Researcher: The binder covers a largely hydrophobic, mostly helical surface of a bacterial DUF433 domain-containing protein, including its C-terminal end.

The target is: MITIESGKRGGKPCIRGMRISVSDILGFLASGMTITDVINDYEELTETDIYAALSYAVDRENKILQSFLS

The starting design, a 79-residue minibinder, is: SREEKREKLMEKVAEKMKEYGENHLIELSKIGMFILSKIDPEVKENPKGYTLEEIMKNDKLIQLLAKQIIIFREVLAEQ

Co-folded model of the target and the binder:
Amino acid sequence: MITIESGKRGGKPCIRGMRISVSDILGFLASGMTITDVINDYEELTETDIYAALSYAVDRENKILQSFLS
Amino acid sequence: SREEKREKLMEKVAEKMKEYGENHLIELSKIGMFILSKIDPEVKENPKGYTLEEIMKNDKLIQLLAKQIIIFREVLAEQ
């Protein structure tokens, strides 16, 4: 579950209230880490959490892209 | 037109992917179509692109998706 908490990581969307943000997950994967690599580093994360982060990131751009395409 | 704007966006994203040394043109095109299918309400079907299920089964596709999302954000921020 992705949460946004004022006063935590500057209000960035985070994994289930953890200090790990969606942007952190994107950066880890974009750097060449696999899901297994990320979970090994942050063992409280699940594959479902990483899928949720990716889905959230894709959906988040919706408003900006809709405005750009209009 | 909307289609022209979409094609221009995909061209800019592809150029930035090349700057990062990515040369997986088929995979990148199919991932781009997946992303557009999620964020463009006029794209209801994605017969030529990946599904989310297909991407999540392949570590390389996951990494390319993450890179492309980041690059989409960079390109959109420059607009």

Modeller: Every structure and binding effect here is computed, not measured. Replacements always refer to the binder, whose fourth helix supplies much of the starting interface.

Researcher: The first trial is Asp59Gln/Ile70Lys. In that helix, Asp59 touches target Thr34 and Ile70 touches target Leu26. How does it compare with the start?

Modeller: It probably outperforms the start, and becomes the running best. Gln59 rests against target Ile35 and hydrogen-bonds to its backbone, while Lys70 only grazes target Leu26, Gly27 and Ala30. Glutamine's longer reach may explain the gain, though the replacements are not separated.

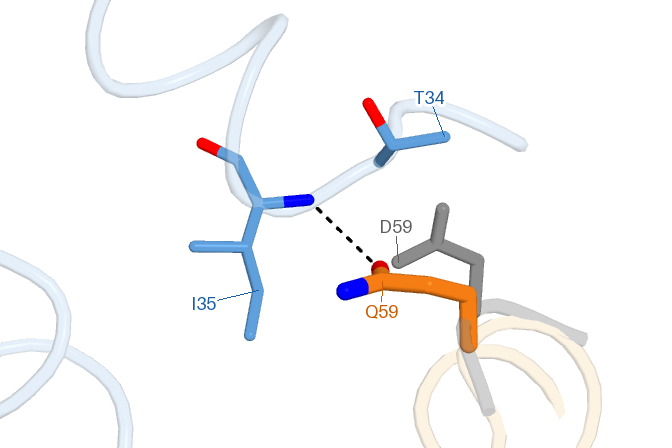
Asp59Gln beside target Thr34 and Ile35, with the old side chain gray, the new one orange and target residues blue. Throughout, dashed lines are the polar contacts of just the one model drawn; the text counts only contacts that most of the models share.

Researcher: Gln63 hydrogen-bonds to the backbone of target Gly32 and Met33, Ala66 meets target Leu26, Leu29 and Ala30, and Gln79 meets target Phe68. Would Gln63Phe/Ala66Ile/Gln79Leu leave binding unaffected?

Modeller: Yes, predicted binding is essentially unaffected, and the running best stays. Phe63 gives up those bonds and touches target Ala30, while Ile66 and Leu79 keep the same partners. New contacts from binder Lys5 and Lys38 may compensate.

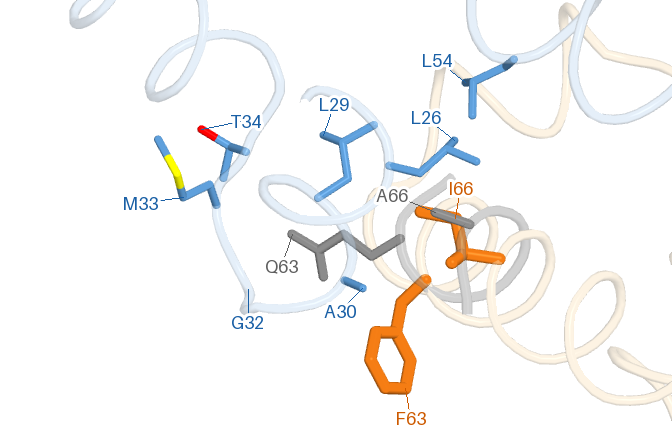
Gln63Phe and Ala66Ile near target Leu26, Leu29, Ala30, Gly32 and Met33.

Researcher: Does Leu9Gln/Ile62Tyr/Leu65Ile/Lys70Tyr hold on as well? Leu9, in the first helix, grazes target Leu65 and Phe68. Binder Ile62 touches target Leu29, binder Leu65 touches target Val58, and Lys70 has its light contacts.

Modeller: No, it is predicted to hold far less well and is dropped. It has no reliable placement on the target. Tyrosine may crowd position 62, but any of these replacements could contribute.

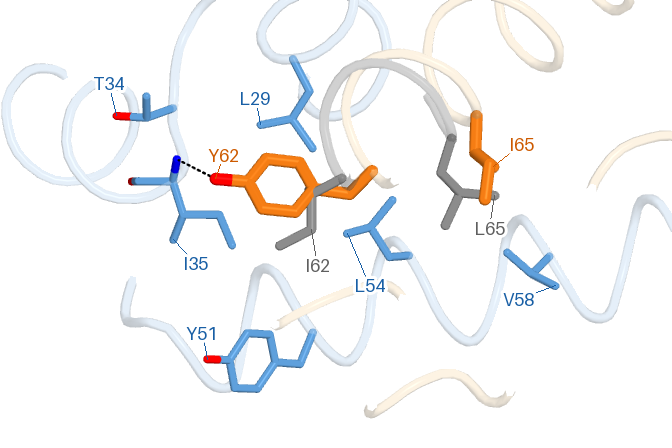
Ile62Tyr and Leu65Ile near target Leu29, Ile35, Leu54 and Val58.

Researcher: Met56, in the third helix, lies against target Tyr51 and Leu54, and binder Leu65 against target Val58. Met56Glu/Leu65Ala: gain, loss or wash?

Modeller: A large predicted loss, so neither is kept. The binding arrangement becomes uncertain. Glutamate would bring charge to a hydrophobic patch and alanine would remove nonpolar bulk, both plausibly costly.

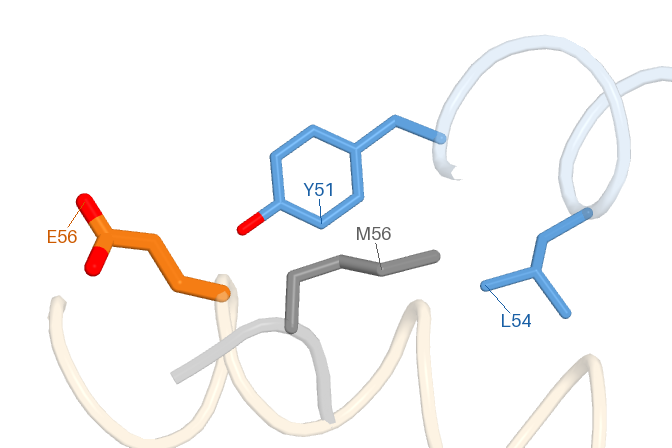
Met56Glu beside target Tyr51 and Leu54, with the variant laid onto the earlier pose.

Researcher: Ile39, in the second helix, contacts target Asn62, Leu65 and Gln66, and Gln59 bonds to target Ile35. Does Ile39Leu/Gln59Asp bind better or worse?

Modeller: Worse, by prediction, and it is set aside. Leu39 shifts toward target Asp59 and Glu61. Binder Asp59 returns to target Thr34 without the backbone bond, which fits a preference for glutamine, though Leu39 may share the blame.

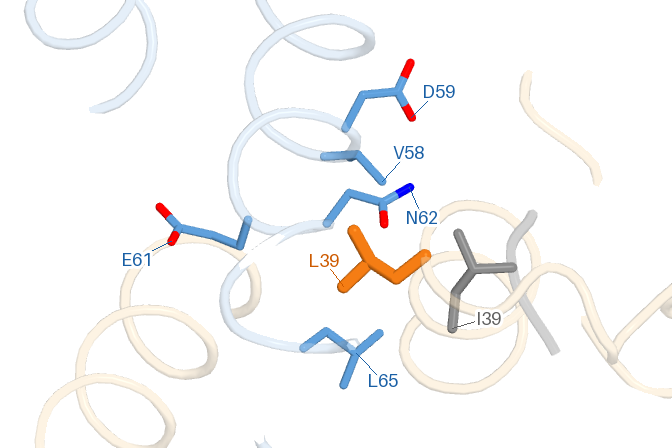
Ile39Leu near target Asp59, Glu61, Asn62 and Leu65, with the old binder laid onto the new pose.

Researcher: Evaluate Leu36Glu/Ile39Met/Ile62Val/Ala66Val. Leu36 brushes target Leu65 and Leu69, Ile39 sits by target Asn62, Leu65 and Gln66, and Ile62 and Ala66 both touch target Leu29.

Modeller: It probably matches the running best, which stays. The binder shifts, and Glu36 and Met39 find no lasting partner. Both valines still touch target Leu29, suggesting that modest aliphatic side chains suit that spot.

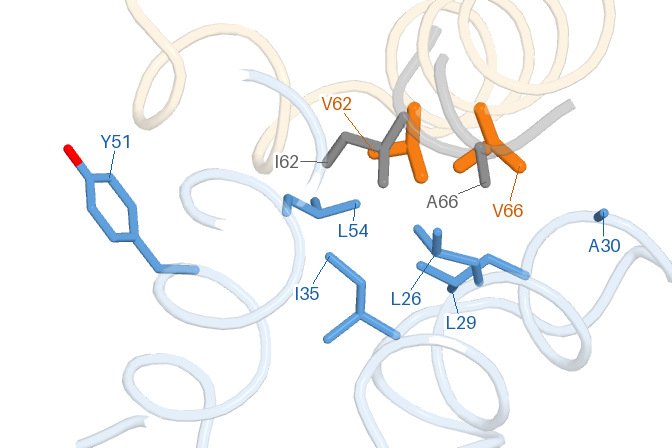
Ala66Val and Ile62Val near target Leu26, Leu29, Ala30 and Ile35.

Researcher: Lys38 only grazes target Asn62, and Met56 covers target Tyr51 and Leu54. Is binding indifferent to Lys38Leu/Met56Glu?

Modeller: No, predicted binding drops sharply, and the pair is discarded. No dependable complex emerges. Both variants with Glu56 fare this way, suggesting that the patch disfavors a carboxylate, although neither tests it alone.

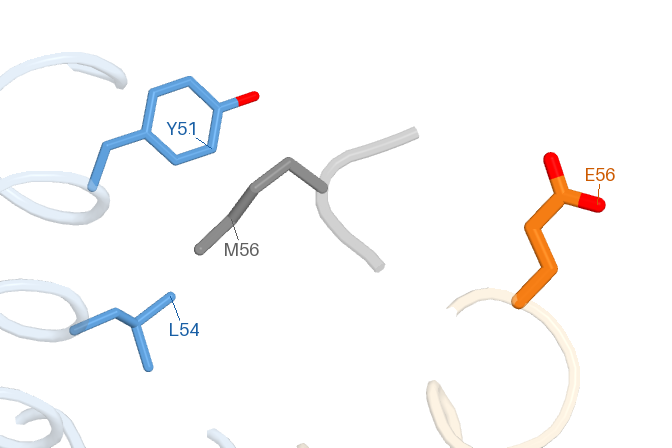
Met56Glu against target Tyr51 and Leu54, with the variant superimposed on the earlier pose.

Researcher: Does Met56Phe/Leu76Met hold on as well? Met56 has those same partners, and Leu76, late in the fourth helix, meets target Ile64, Leu65 and Phe68.

Modeller: Yes, and it is expected to hold better, becoming the running best. Both new residues keep their predecessors' partners. An aromatic ring may cover target Tyr51 and Leu54 more fully, or flexible methionine may settle better by target Phe68.

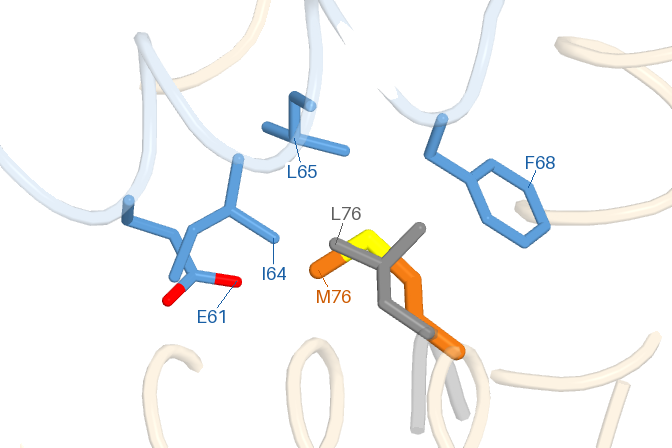
Leu76Met among target Glu61, Ile64, Leu65 and Phe68.

Researcher: Met17, in the first helix, and loop residues Asn23 and Gly49 have no persistent target contact. Met17Glu/Asn23Glu/Gly49Pro: gain, loss or wash?

Modeller: A predicted gain, and all three carry forward. They too stay off the target, although elsewhere the backbone of binder Ile35 gains a hydrogen bond to target Asn62. Proline might stiffen its loop, but the contacts give no clear explanation.

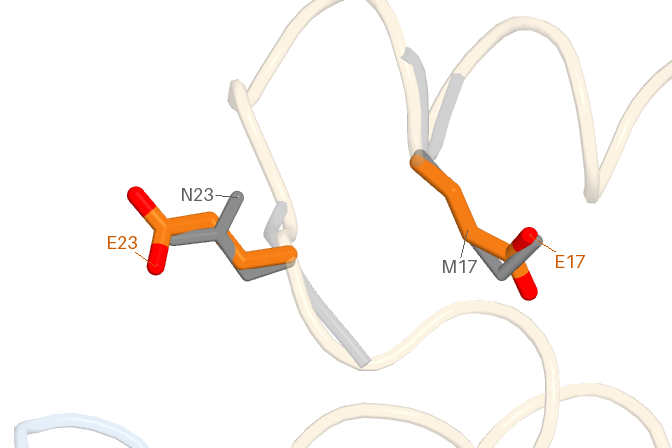
Met17Glu and Asn23Glu, with no target residue close enough to draw.

Researcher: Lys5 touches target Leu69 and bonds to the backbone of target Ser70. Lys38 meets target Asn62, and Gln79 target Phe68. Arg73 forms a salt bridge with target Glu61 and a hydrogen bond with target Ser23. Is Lys5Trp/Lys38Ser/Arg73Leu/Gln79Ile better or worse?

Modeller: Far worse in the prediction, so the running best stands. Trp5 moves to target Leu65 and Phe68, Ser38 makes only faint contact, and Ile79 loses touch. Leu73 meets target Glu61 without a charge to pair with it. The cost cannot be assigned to any one replacement.

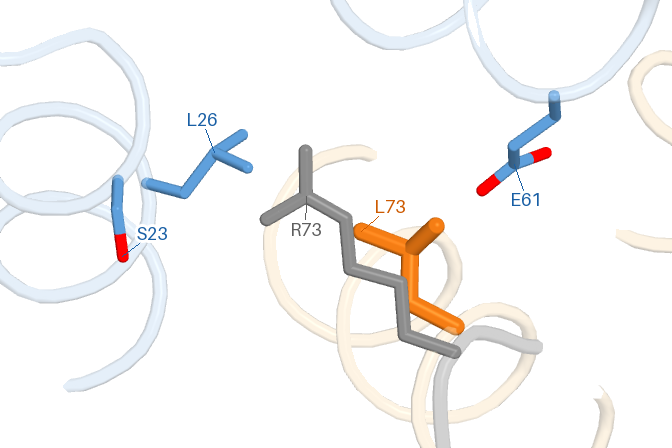
Arg73Leu near target Ser23, Leu26 and Glu61.

Researcher: Evaluate Leu9Ala/Gln59Tyr. Leu9 lightly touches target Leu65 and Phe68, while Gln59 meets target Thr34 and bonds to the backbone of target Ile35.

Modeller: It probably underperforms the running best by a wide margin and is not kept. Its position on the target is unresolved. Tyrosine may be unable to reproduce glutamine's bond, and alanine may weaken the binder's own packing.

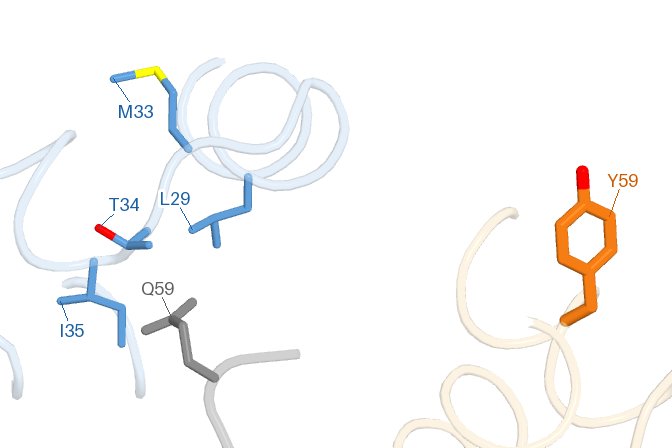
Gln59Tyr near target Met33, Thr34 and Ile35, with the variant laid onto the earlier pose.

Researcher: Binder Met33, Val43 and Glu53 make no regular target contact, while Arg73 engages target Ser23 and Glu61. Would Met33Arg/Val43Ala/Glu53Ser/Arg73Ala leave binding unchanged?

Modeller: No, predicted binding rises, making this the running best. Ala73 merely brushes target Glu61, and the other three remain out of contact. Binder Arg2 gains a bond to the backbone of target Leu69, and binder Ile69 regains target Val58. The Arg73 salt bridge appears dispensable here, though the source of the gain is unclear.

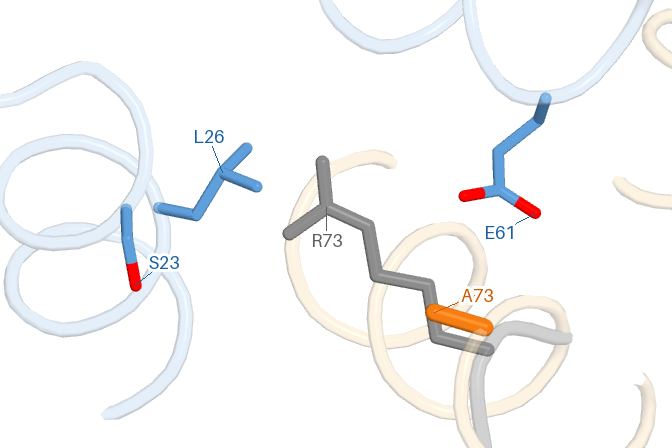
Arg73Ala near target Ser23, Leu26 and Glu61.

Researcher: Phe56 covers target Tyr51 and Leu54, Lys67 touches target Ala30, and Lys70 now rests on target Leu26 and Ala30. Does Phe56Trp/Lys67Asn/Lys70Leu hold on as well?

Modeller: No, its modelled hold is weaker, and it is left behind. Trp56 and Asn67 keep the same partners, but Leu70 loses target Ala30 and binder Leu65 loses target Val58. The larger ring may disturb the fit, or the lysines may matter.

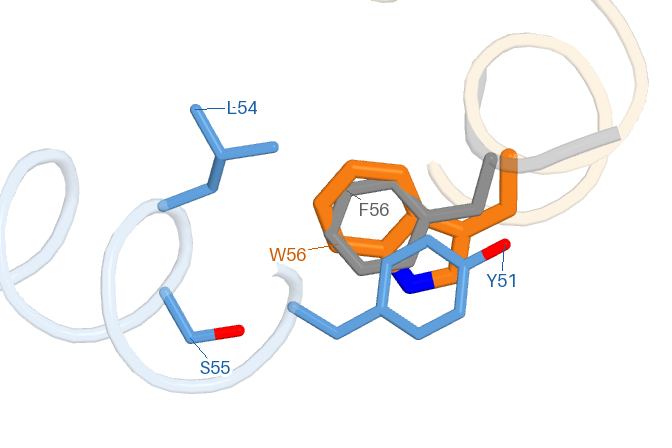
Phe56Trp beside target Tyr51, Leu54 and Ser55.

Researcher: Lys5 lies against target Leu69, and Leu9 just reaches target Leu65. Lys5Arg/Leu9Glu: gain, loss or wash?

Modeller: A large computed loss, so nothing carries forward. The binder finds no convincing placement. Every variant replacing Leu9 fares badly, always with other changes, hinting that this leucine supports the fold despite its slight target contact.

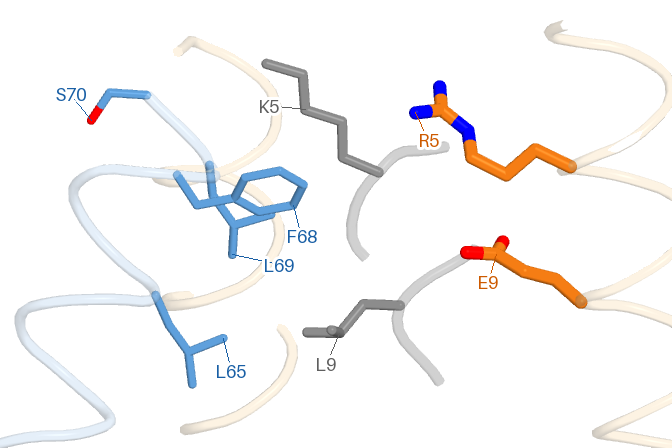
Leu9Glu and Lys5Arg near target Leu65, Phe68, Leu69 and Ser70, with the variant laid onto the earlier pose.

Researcher: Gln63 bonds to the backbone of target Gly32 and Met33, binder Leu65 contacts target Leu54 and Val58, and Phe72 contacts target Leu65. Is Gln63Arg/Leu65Val/Phe72Gln better or worse?

Modeller: Much worse, as predicted, and it is dropped. The modelled complex is too uncertain to read. Isoleucine, alanine and valine at binder position 65 all accompany large losses, so leucine's shape may matter, though polar Gln72 could also hurt.

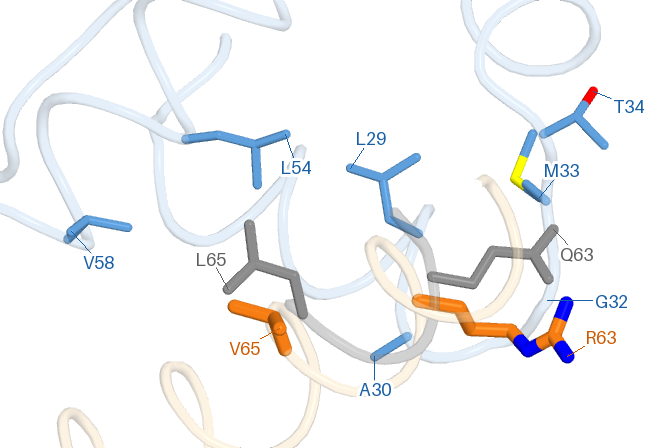
Gln63Arg and Leu65Val near target Gly32, Met33, Leu54 and Val58.

Researcher: Evaluate Arg2Ile/Leu36Tyr. Arg2 lies against target Leu69 and hydrogen-bonds to its backbone and to target Gln66. Leu36 grazes target Leu65.

Modeller: It probably underperforms the running best, which stays. Ile2 has no such bonds and only skims target Leu69, while Tyr36 adds no new partner. The lost bonds are the likelier cause.

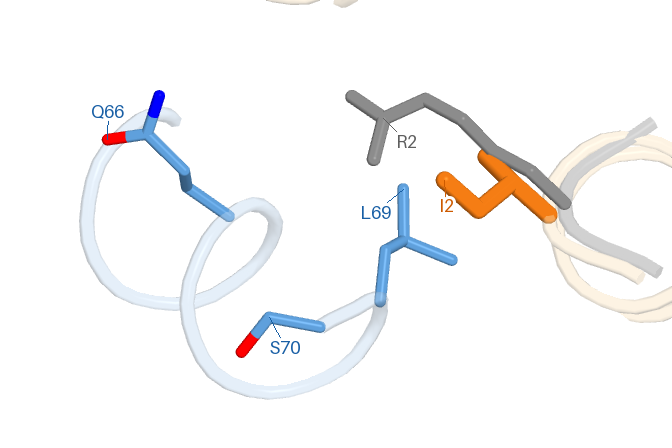
Arg2Ile near target Gln66, Leu69 and Ser70.

Researcher: With Arg2 making those bonds and Phe72 against target Leu65, would Arg2Val/Phe72Met leave binding unaffected?

Modeller: No, binding is expected to drop, and neither is adopted. Val2 touches target Leu69 without bonding, and Met72 only brushes target Glu61 and Leu65. This again suggests a long hydrogen-bond donor suits position 2, though losing the ring at 72 may contribute.

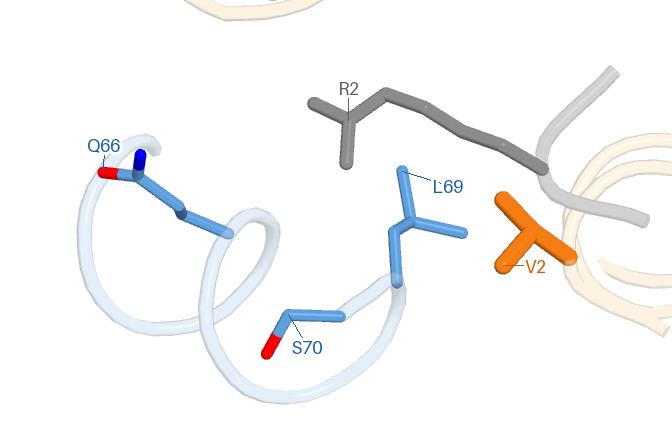
Arg2Val near target Gln66, Leu69 and Ser70.

Researcher: Ile62 contacts target Leu29, and Lys70 contacts target Leu26 and Ala30. Does Ile62Phe/Lys70Arg hold on as well?

Modeller: No, it is predicted to hold far less well and is discarded. No trustworthy arrangement appears. Both aromatics at 62 accompany large losses while valine is tolerated, suggesting limited room, but Arg70 is also a suspect.

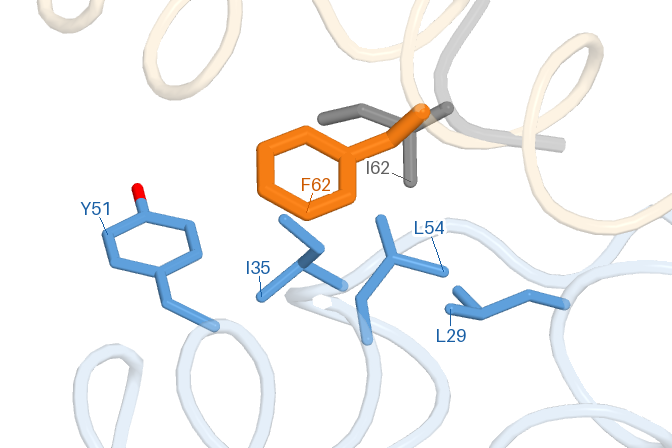
Ile62Phe among target Leu29, Ile35, Tyr51 and Leu54.

Researcher: Binder Ile35 bonds through its backbone to target Asn62, Lys38 now forms a salt bridge with target Asp59, and Lys70 meets target Leu26 and Ala30. Ile35Val/Lys38Leu/Lys70Arg: gain, loss or wash?

Modeller: A large predicted loss, leaving the running best in place. The backbone bond and salt bridge disappear, and Arg70 trades target Ala30 for Gly27. Losing those polar links may be responsible, though both Arg70 variants fare badly.

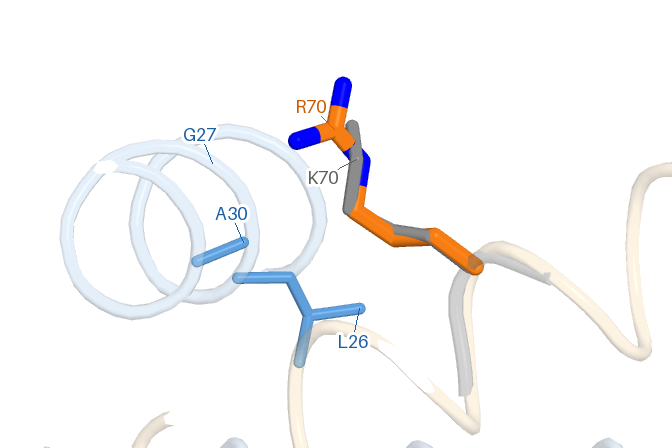
Lys70Arg near target Leu26, Gly27 and Ala30.

Researcher: Which design comes out best overall?

Modeller: The one combining Asp59Gln/Ile70Lys, Met56Phe/Leu76Met, Met17Glu/Asn23Glu/Gly49Pro and Met33Arg/Val43Ala/Glu53Ser/Arg73Ala. It is predicted to bind far better than the start, with a confidently modelled interface.

Its sequence is: SREEKREKLMEKVAEKEKEYGEEHLIELSKIGRFILSKIDPEAKENPKPYTLSEIFKNQKLIQLLAKQIKIFAEVMAEQ

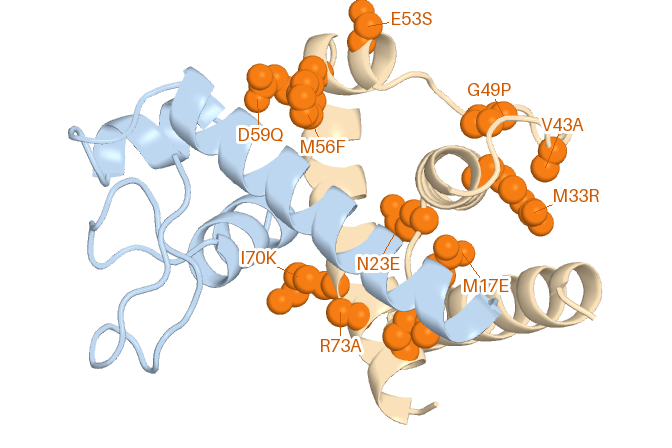
The final complex, with the target pale blue, the binder pale orange and side chains differing from the start as orange spheres.

Researcher: What does this target want from a binder?

Modeller: The predictions favor close-fitting nonpolar side chains, with the caveat that every trial combines replacements. Binder Phe56 covers target Tyr51 and Leu54, and binder Leu65 spans target Leu54 and Val58. Compact aliphatic residues at 62 and 66 meet target Leu29, while binder Ile69 reaches target Leu26, Ala57 and Val58. Binder Phe72 and Met76 cover target Leu65, with Met76 extending to target Ile64 and Phe68.

Around these, they favor glutamine at 59 for the backbone of target Ile35, arginine at 2 for target Gln66 and Leu69, lysine at 38 for target Asp59, and lysine at 70 over target Leu26 and Ala30. Positions 63 and 73 can give up their polar bonds in some combinations. The predictions argue against a negative charge at 56, aromatics at 62, short nonpolar residues at 2, and replacing the binder's Leu9 or Leu65.